# Designing a minibinder for a response regulatory domain

The target is a response regulatory domain-containing protein from Cystobacterineae.

Target sequence: MSLPTTEELIPVLGPDAKERTERSDELKVEPVRSAVLVVEDDPSHREILVEMLAGWGYEPLPVGSAEEAEFAVRNKRMDAAIVDVFLPGRSGATLMSRLRERFPQAVLIGVSAMSDSAMARKCKGLGADLFIGKPLNPERLSEALQSKHTSWH

Starting binder: NPPKLSKKQKKNFRHVVRLAKLLVKQFLGTKEGKKFAKAFPKLVKDPKFLEHIRKAMSYEVKILKKYAKHQGFDLTDGQVAQIFSRILVKILQ

The two are predicted to dock like this:
């Protein structure tokens, strides 16, 4: 027996959750299924991003490297990308530039473990719309994706 | 008496629980999370244990609340801290 099951956590919702939670999935606003490339070499951080994107109604395209990213989008629509700019083997900034060339209208978001403002400016000059430092701020990410999604239509 | 959830609500709550587990795992890997884990034997006995979680994981609380709302659950900070506490106890006990 390791982590709590979903069933074991239901009581946290409280005694009257039936009325409070029965506003239900019928009331959820499902966004257009925008495809979001996720380029993150750390599997734990990649899983968090995938789960958040799925819960926000996006279609995540998760990969662990720049090489995998280029392969994954060769035949796919990409509406946004979240790119770790310090990927092993290749610069995420280089990937960002190539993604902007191929997807001129996509929302491109760079993430970095370093608070290097020069790299952040370089990524934005290469086509990134936003730069977020790690540990990742998903609230800022959600706002960027939601704002782009809303204005798209 | 746990509340009764529809099959759809249970499916949606499973997503909330999955994200909660991932957020706790990620937190424990940070510098602050490692400090929290070292102090855990004392913190878990503190009557303010849930307040310690809410403050140490304030960012994760905000994220889970927003995600849970998309899944149809309007959680308080206290409810999120309770979810995190049950996960933390299982990991760090």
């Amino acid at each position: 027996m390791s982590l709590p099951t979903t069933e074991e956590l239901i009581p946290v919702l409280g005694p009257d959750a039936k009325e409070r939670t029965e506003r239900s999935d019928e009331l959820k606003v499902e966004p257009v299924r925008s495809a979001v490339l996720v380029v993150e070499d750390d599997p734990s951080h990649r899983e968090i991003l995938v789960e958040m994107l799925a819960g926000w109604g996006y279609e995540p395209l998760p990969v662990g490297s720049a090489e995998e990213a280029e392969f994954a989008v060769r035949n796919k629509r990409m509406d946004a990308a979240i790119v770790d700019v310090f990927l092993p083997g290749r610069s995420g900034a280089t990937l960002m530039s190539r993604l902007r060339e191929r997807f001129p209208q996509a929302v491109l978001i760079g993430v970095s473990a370093m608070s290097d403002s020069a790299m952040a400016r370089k990524c934005k000059g290469l086509g990134a719309d936003l730069f977020i430092g790690k540990p990742l701020n998903p609230e800022r990410l959600s706002e960027a994706l939601q704002s782009k999604h809303t204005s798209w239509h | 008496n746990p509340p009764k959830l529809s099959k759809k609500q249970k499916k949606n709550f499973r997503h909330v629980v999955r994200l909660a587990k991932l957020l706790v795992k990620q937190f424990l890997g940070t510098k602050e999370g490692k400090k929290f884990a070292k102090a855990f034997p004392k913190l878990v006995k503190d009557p303010k244990f849930l307040e310690h979680i809410r403050k140490a994981m304030s960012y994760e609380v905000k994220i889970l609340k927003k995600y849970a709302k998309h899944q149809g659950f309007d959680l308080t900070d206290g409810q999120v801290a309770q979810i995190f506490s049950r996960i933390l106890v299982k990991i760090l006990q």

All structures and binding effects described here are computed predictions, not measurements.

## Helix 3 and the target's Trp56–Pro138 patch

The first design makes the edit Lys66Ser in the binder's helix 3, and predicted binding is improved. The lysine only grazes target Glu139, whereas the serine sits against target Pro138; elsewhere, binder Gln26 gains contact with target His45. A shorter side chain probably lets the helix settle closer. This design becomes the incumbent, the running best on which edits are made.

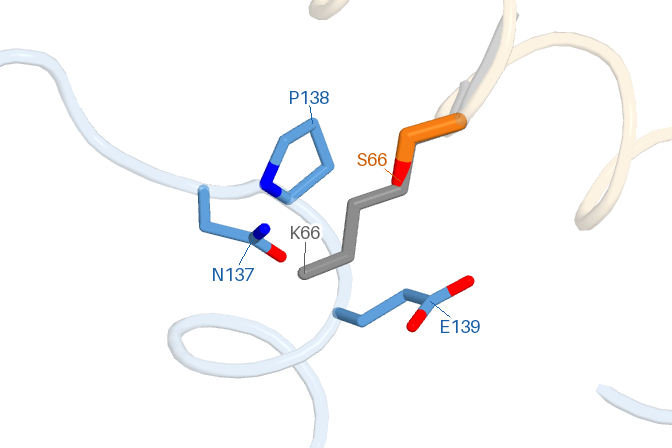
Lys66Ser beside target Asn137, Pro138 and Glu139, with the old side chain gray, the new one orange and target residues blue. Only one of the repeated predictions is pictured each time, with dashes for its possible hydrogen bonds; the description keeps to bonds found in a majority of the models.

Next door, Tyr67Phe leaves predicted binding unchanged. Removing the hydroxyl costs a hydrogen bond to the backbone of target Glu51, but the ring still lies against target Met52 and Trp56, so that bond appears dispensable. The incumbent keeps its tyrosine.

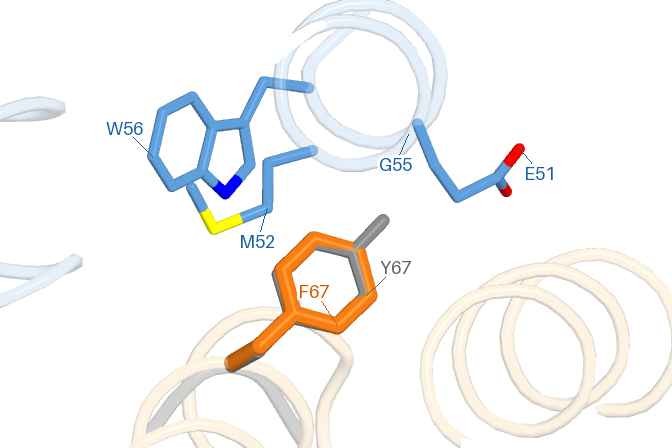
Tyr67Phe with target Glu51, Met52 and Trp56.

## The target's N-terminal segment

Lys90Ala, in helix 4, makes no appreciable difference to predicted binding. The lysine leans on Leu3 and Pro4 in the target's opening loop, while alanine reaches only Leu3. Neither length nor charge seems necessary here, and the incumbent stands.

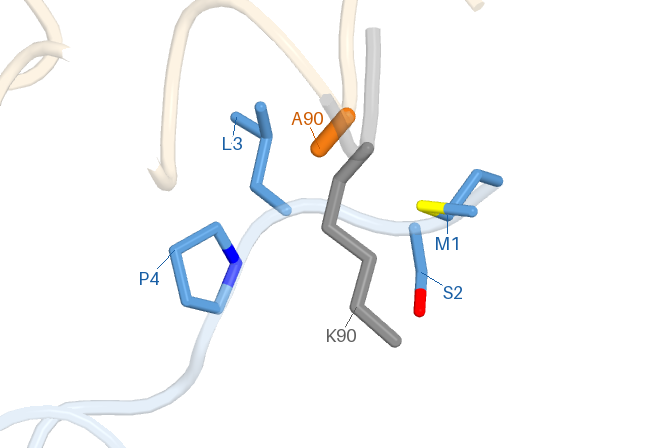
Lys90Ala alongside target Met1 through Pro4.

With Pro3Phe, in the binder's N-terminal loop, predicted binding stays about level. The phenyl ring keeps the proline's contacts with target Ile10 and Gly14 and trades Ala17 for Pro11 and Pro15, while binder Pro2 loses target Pro11. This looks like an even exchange, and the edit is dropped.

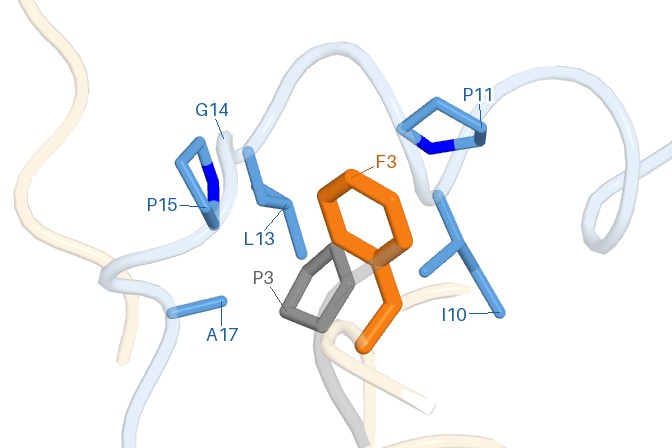
Pro3Phe among target Ile10, Pro11, Gly14, Pro15 and Ala17.

## Further along helix 3

His70Leu greatly improves predicted binding. The histidine merely skims target Ser24, Trp56, Pro138, Glu139 and Ser142; leucine nestles against Trp56, Pro138 and Glu139. An indole and a proline ring offer a largely nonpolar surface, which plausibly suits leucine better than a polar imidazole that is costly to strip of water.

Polar contacts appear too: binder Gln26 and Ser66 hydrogen-bond to target His45 and Asn137, respectively, and binder Lys69 forms a salt bridge with target Glu139. Although binder Pro3 loses target Ala17, the pattern suggests better seating overall. This is the new incumbent.

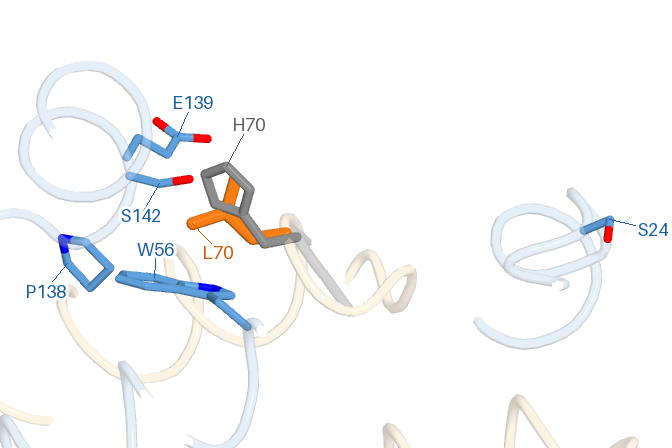
His70Leu with target Trp56, Pro138 and Glu139.

Tyr67Phe is then tried alongside Leu70, and predicted binding is again unchanged. Either ring contacts target Met52, Trp56 and Pro138, so the hydroxyl seems to add little. Binder His15 picks up target Ala54 without evident benefit, and the edit is not kept.

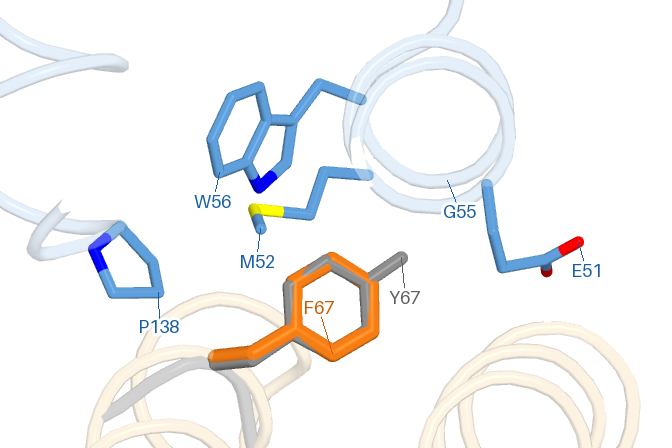
Tyr67Phe with target Met52, Trp56 and Pro138.

## Helix 1, helix 4 and the loops

Predicted binding is essentially unaffected by Lys10Arg in helix 1. Both positive side chains form a salt bridge with target Glu7, and the loss of binder Ser66's hydrogen bond to target Asn137 carries no clear cost. Lysine stays.

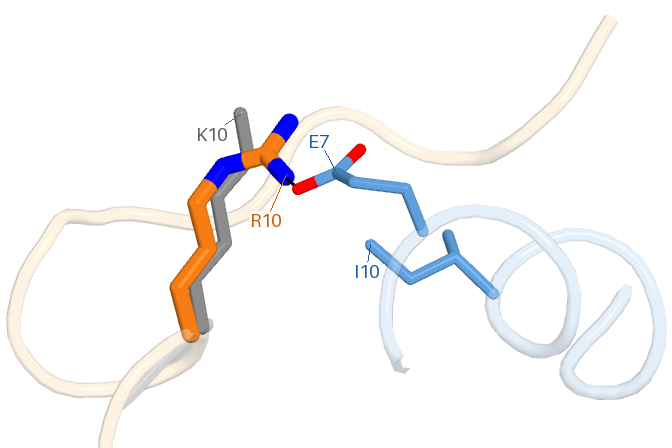
Lys10Arg near target Glu7 and Ile10.

Repeating Lys90Ala on this incumbent leaves predicted binding where it was. Alanine retains target Leu3 and exchanges Pro4 for Met1, one nonpolar neighbour for another. The edit is set aside.

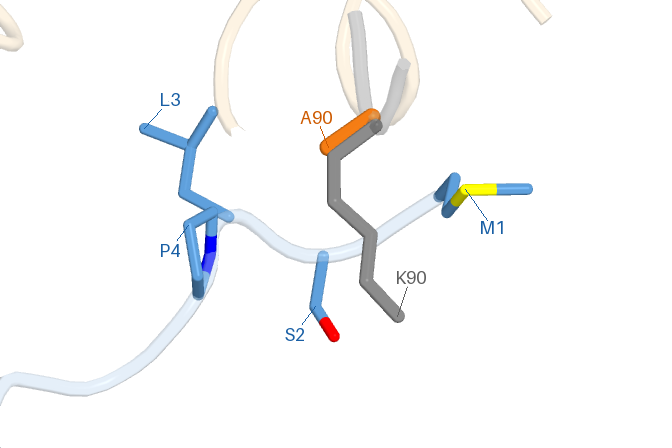
Lys90Ala with target Met1, Leu3 and Pro4.

Gln9His, in helix 1, is neutral for predicted binding. In the incumbent the glutamine has no consistent partner, and histidine's new contact with target Glu19 apparently contributes little. Glutamine remains.

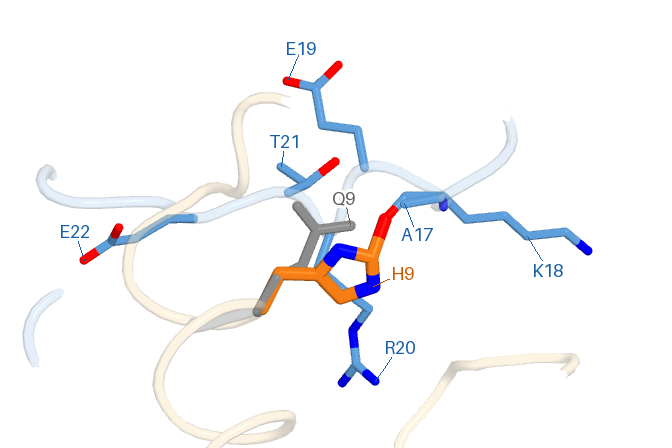
Gln9His beside target Ala17 through Glu22.

The next design carries Asp74Ser, in the loop between helices 3 and 4, with no real change in predicted binding. Aspartate forms a salt bridge with target Arg20, while serine just brushes target Glu19. Competition from water may make that ion pair worth little. The incumbent is retained.

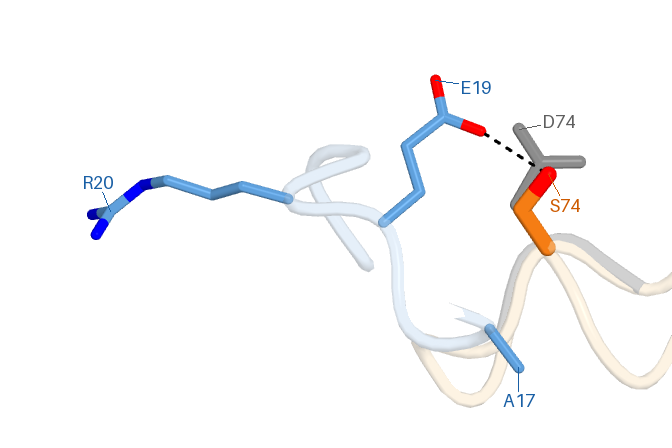
Asp74Ser near target Glu19 and Arg20.

Pro3Ile, Arg14Ala, Leu22Pro and Leu75Met arrive together, and predicted binding is sharply reduced. Three marginal positions actually engage more: binder Ile3 meets target Ile10, Leu13, Gly14 and Lys18, Ala14 meets target Thr6, and Met75 meets target Leu13. In helix 1, Pro22 keeps the leucine's contacts with target Glu47 and Ile48 but loses Glu51.

Binder Arg18 gains a salt bridge to target Glu51, yet His15 loses its hydrogen bond to that residue, and binder Ser66 loses its bonds to target Asn137 and the Glu139 backbone. Proline lacks the amide hydrogen a helix needs, so distortion of helix 1 is the likeliest cause, though no edit is tested alone. All four are discarded.

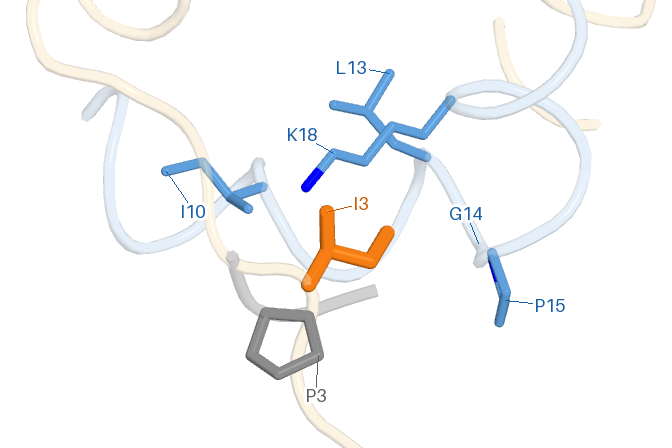
Pro3Ile with target Ile10, Leu13, Gly14 and Lys18.

In helix 4, Arg86Leu leaves predicted binding much the same. Arginine lies across target Leu9 and Val12, whereas leucine touches only Leu9. The position seems to supply hydrocarbon surface more than charge, and the incumbent keeps arginine.

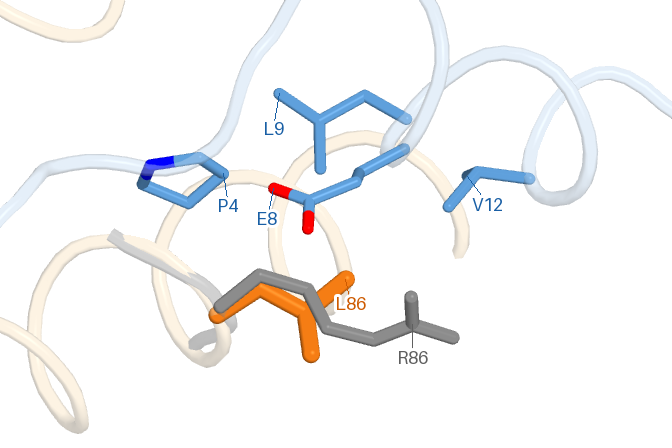
Arg86Leu beside target Leu9 and Val12.

Further along that helix, Ile91Leu produces no clear shift in predicted binding. Both isomers rest against target Leu3, which appears indifferent to where the side chain branches. Isoleucine stays.

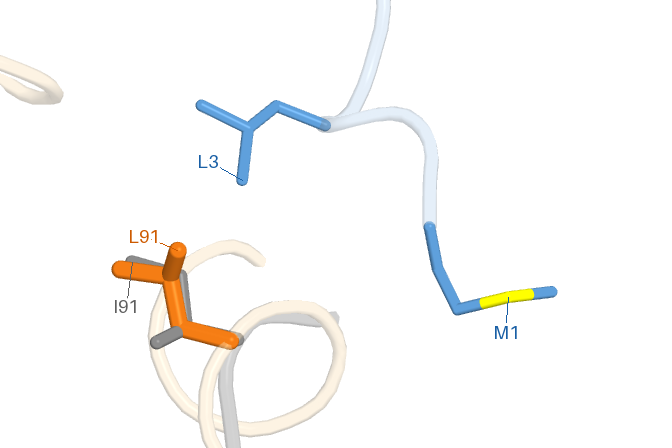
Ile91Leu near target Met1 and Leu3.

## Around the target's Glu51 and Met52

A design combining Arg18Asn, Tyr59Thr, Tyr67Phe and Lys90Ala improves predicted binding. In helix 1, arginine simply rests against target Glu51, while asparagine also hydrogen-bonds to it. In helix 3, Thr59 keeps the tyrosine's contact with target Pro135, and Phe67 preserves those with target Met52, Trp56 and Pro138. Ala90 again swaps target Pro4 for Met1.

Elsewhere, binder Ser66 trades its hydrogen bond to target Asn137 for one to Glu139, and binder Pro3 and His15 gain target Ala17 and Ala54, respectively. Since Tyr67Phe and Lys90Ala are each neutral alone, the gain may come from Arg18Asn, Tyr59Thr or the combination. All four pass into the new incumbent.

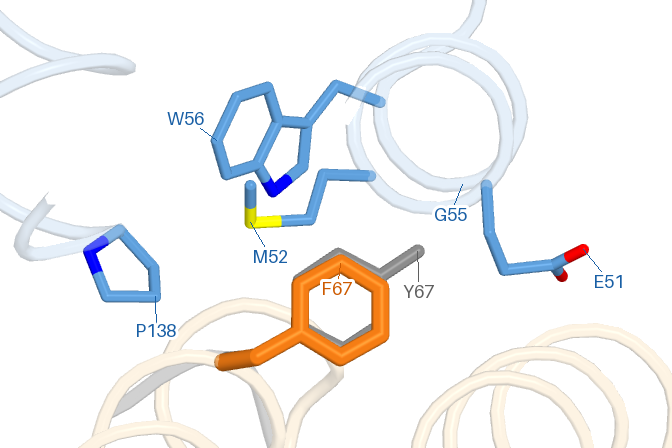
Tyr67Phe amid target Glu51, Met52, Gly55, Trp56 and Pro138.

With Leu19Ile in helix 1, predicted binding is unchanged. Isoleucine keeps target Ile48 and Met52 and adds Glu51. Losses elsewhere may offset this: binder Leu22 releases target Glu51, Pro3 releases target Ala17, and Gln71 loses its hydrogen bond to the backbone of target Gly55. The edit is not adopted.

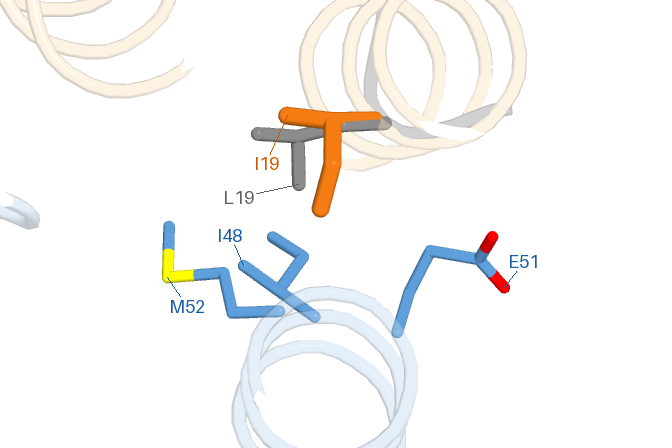
Leu19Ile with target Ile48, Glu51 and Met52.

## The whole interface

The best design carries Arg18Asn, Tyr59Thr, Lys66Ser, Tyr67Phe, His70Leu and Lys90Ala, and its predicted binding is greatly improved over the start.

Final binder: NPPKLSKKQKKNFRHVVNLAKLLVKQFLGTKEGKKFAKAFPKLVKDPKFLEHIRKAMSTEVKILKSFAKLQGFDLTDGQVAQIFSRILVAILQ

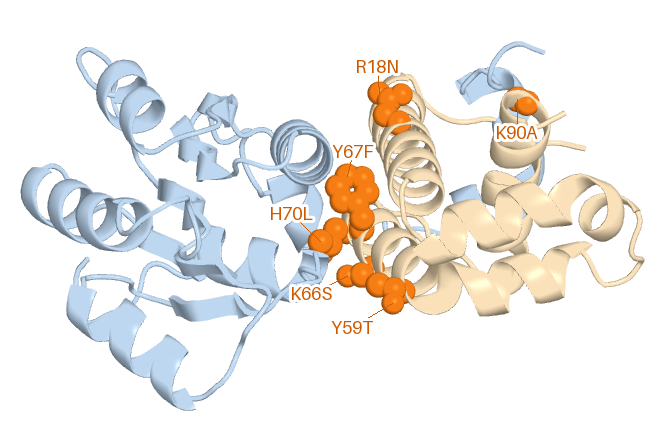
The final complex, with the target pale blue, the binder pale orange and side chains that differ from the start as orange spheres.

The predictions most clearly favor a close fit between binder helix 3 and the target's Met52, Trp56 and Pro138. That means nonpolar leucine over histidine at binder position 70, small serine over lysine at 66, and either tyrosine or phenylalanine at 67. Beside them, binder Ser66 and Lys69 provide polar partners for target Glu139.

In the favored model, helix 1 offers His15 and Asn18 as hydrogen-bond partners for target Glu51, and aliphatic side chains at 19 and 22 for target Ile48. Binder Phe13, Val17, Ile83 and Ile87 cover the target's largely nonpolar N-terminal stretch, though no design tests them.

Single edits at binder positions 3, 9, 10, 74, 86, 90 and 91 hardly move predicted binding, even when they add a contact or remove a salt bridge. The predictions argue for avoiding a long, charged side chain at 66, a polar ring at 70 and, more tentatively, proline within helix 1.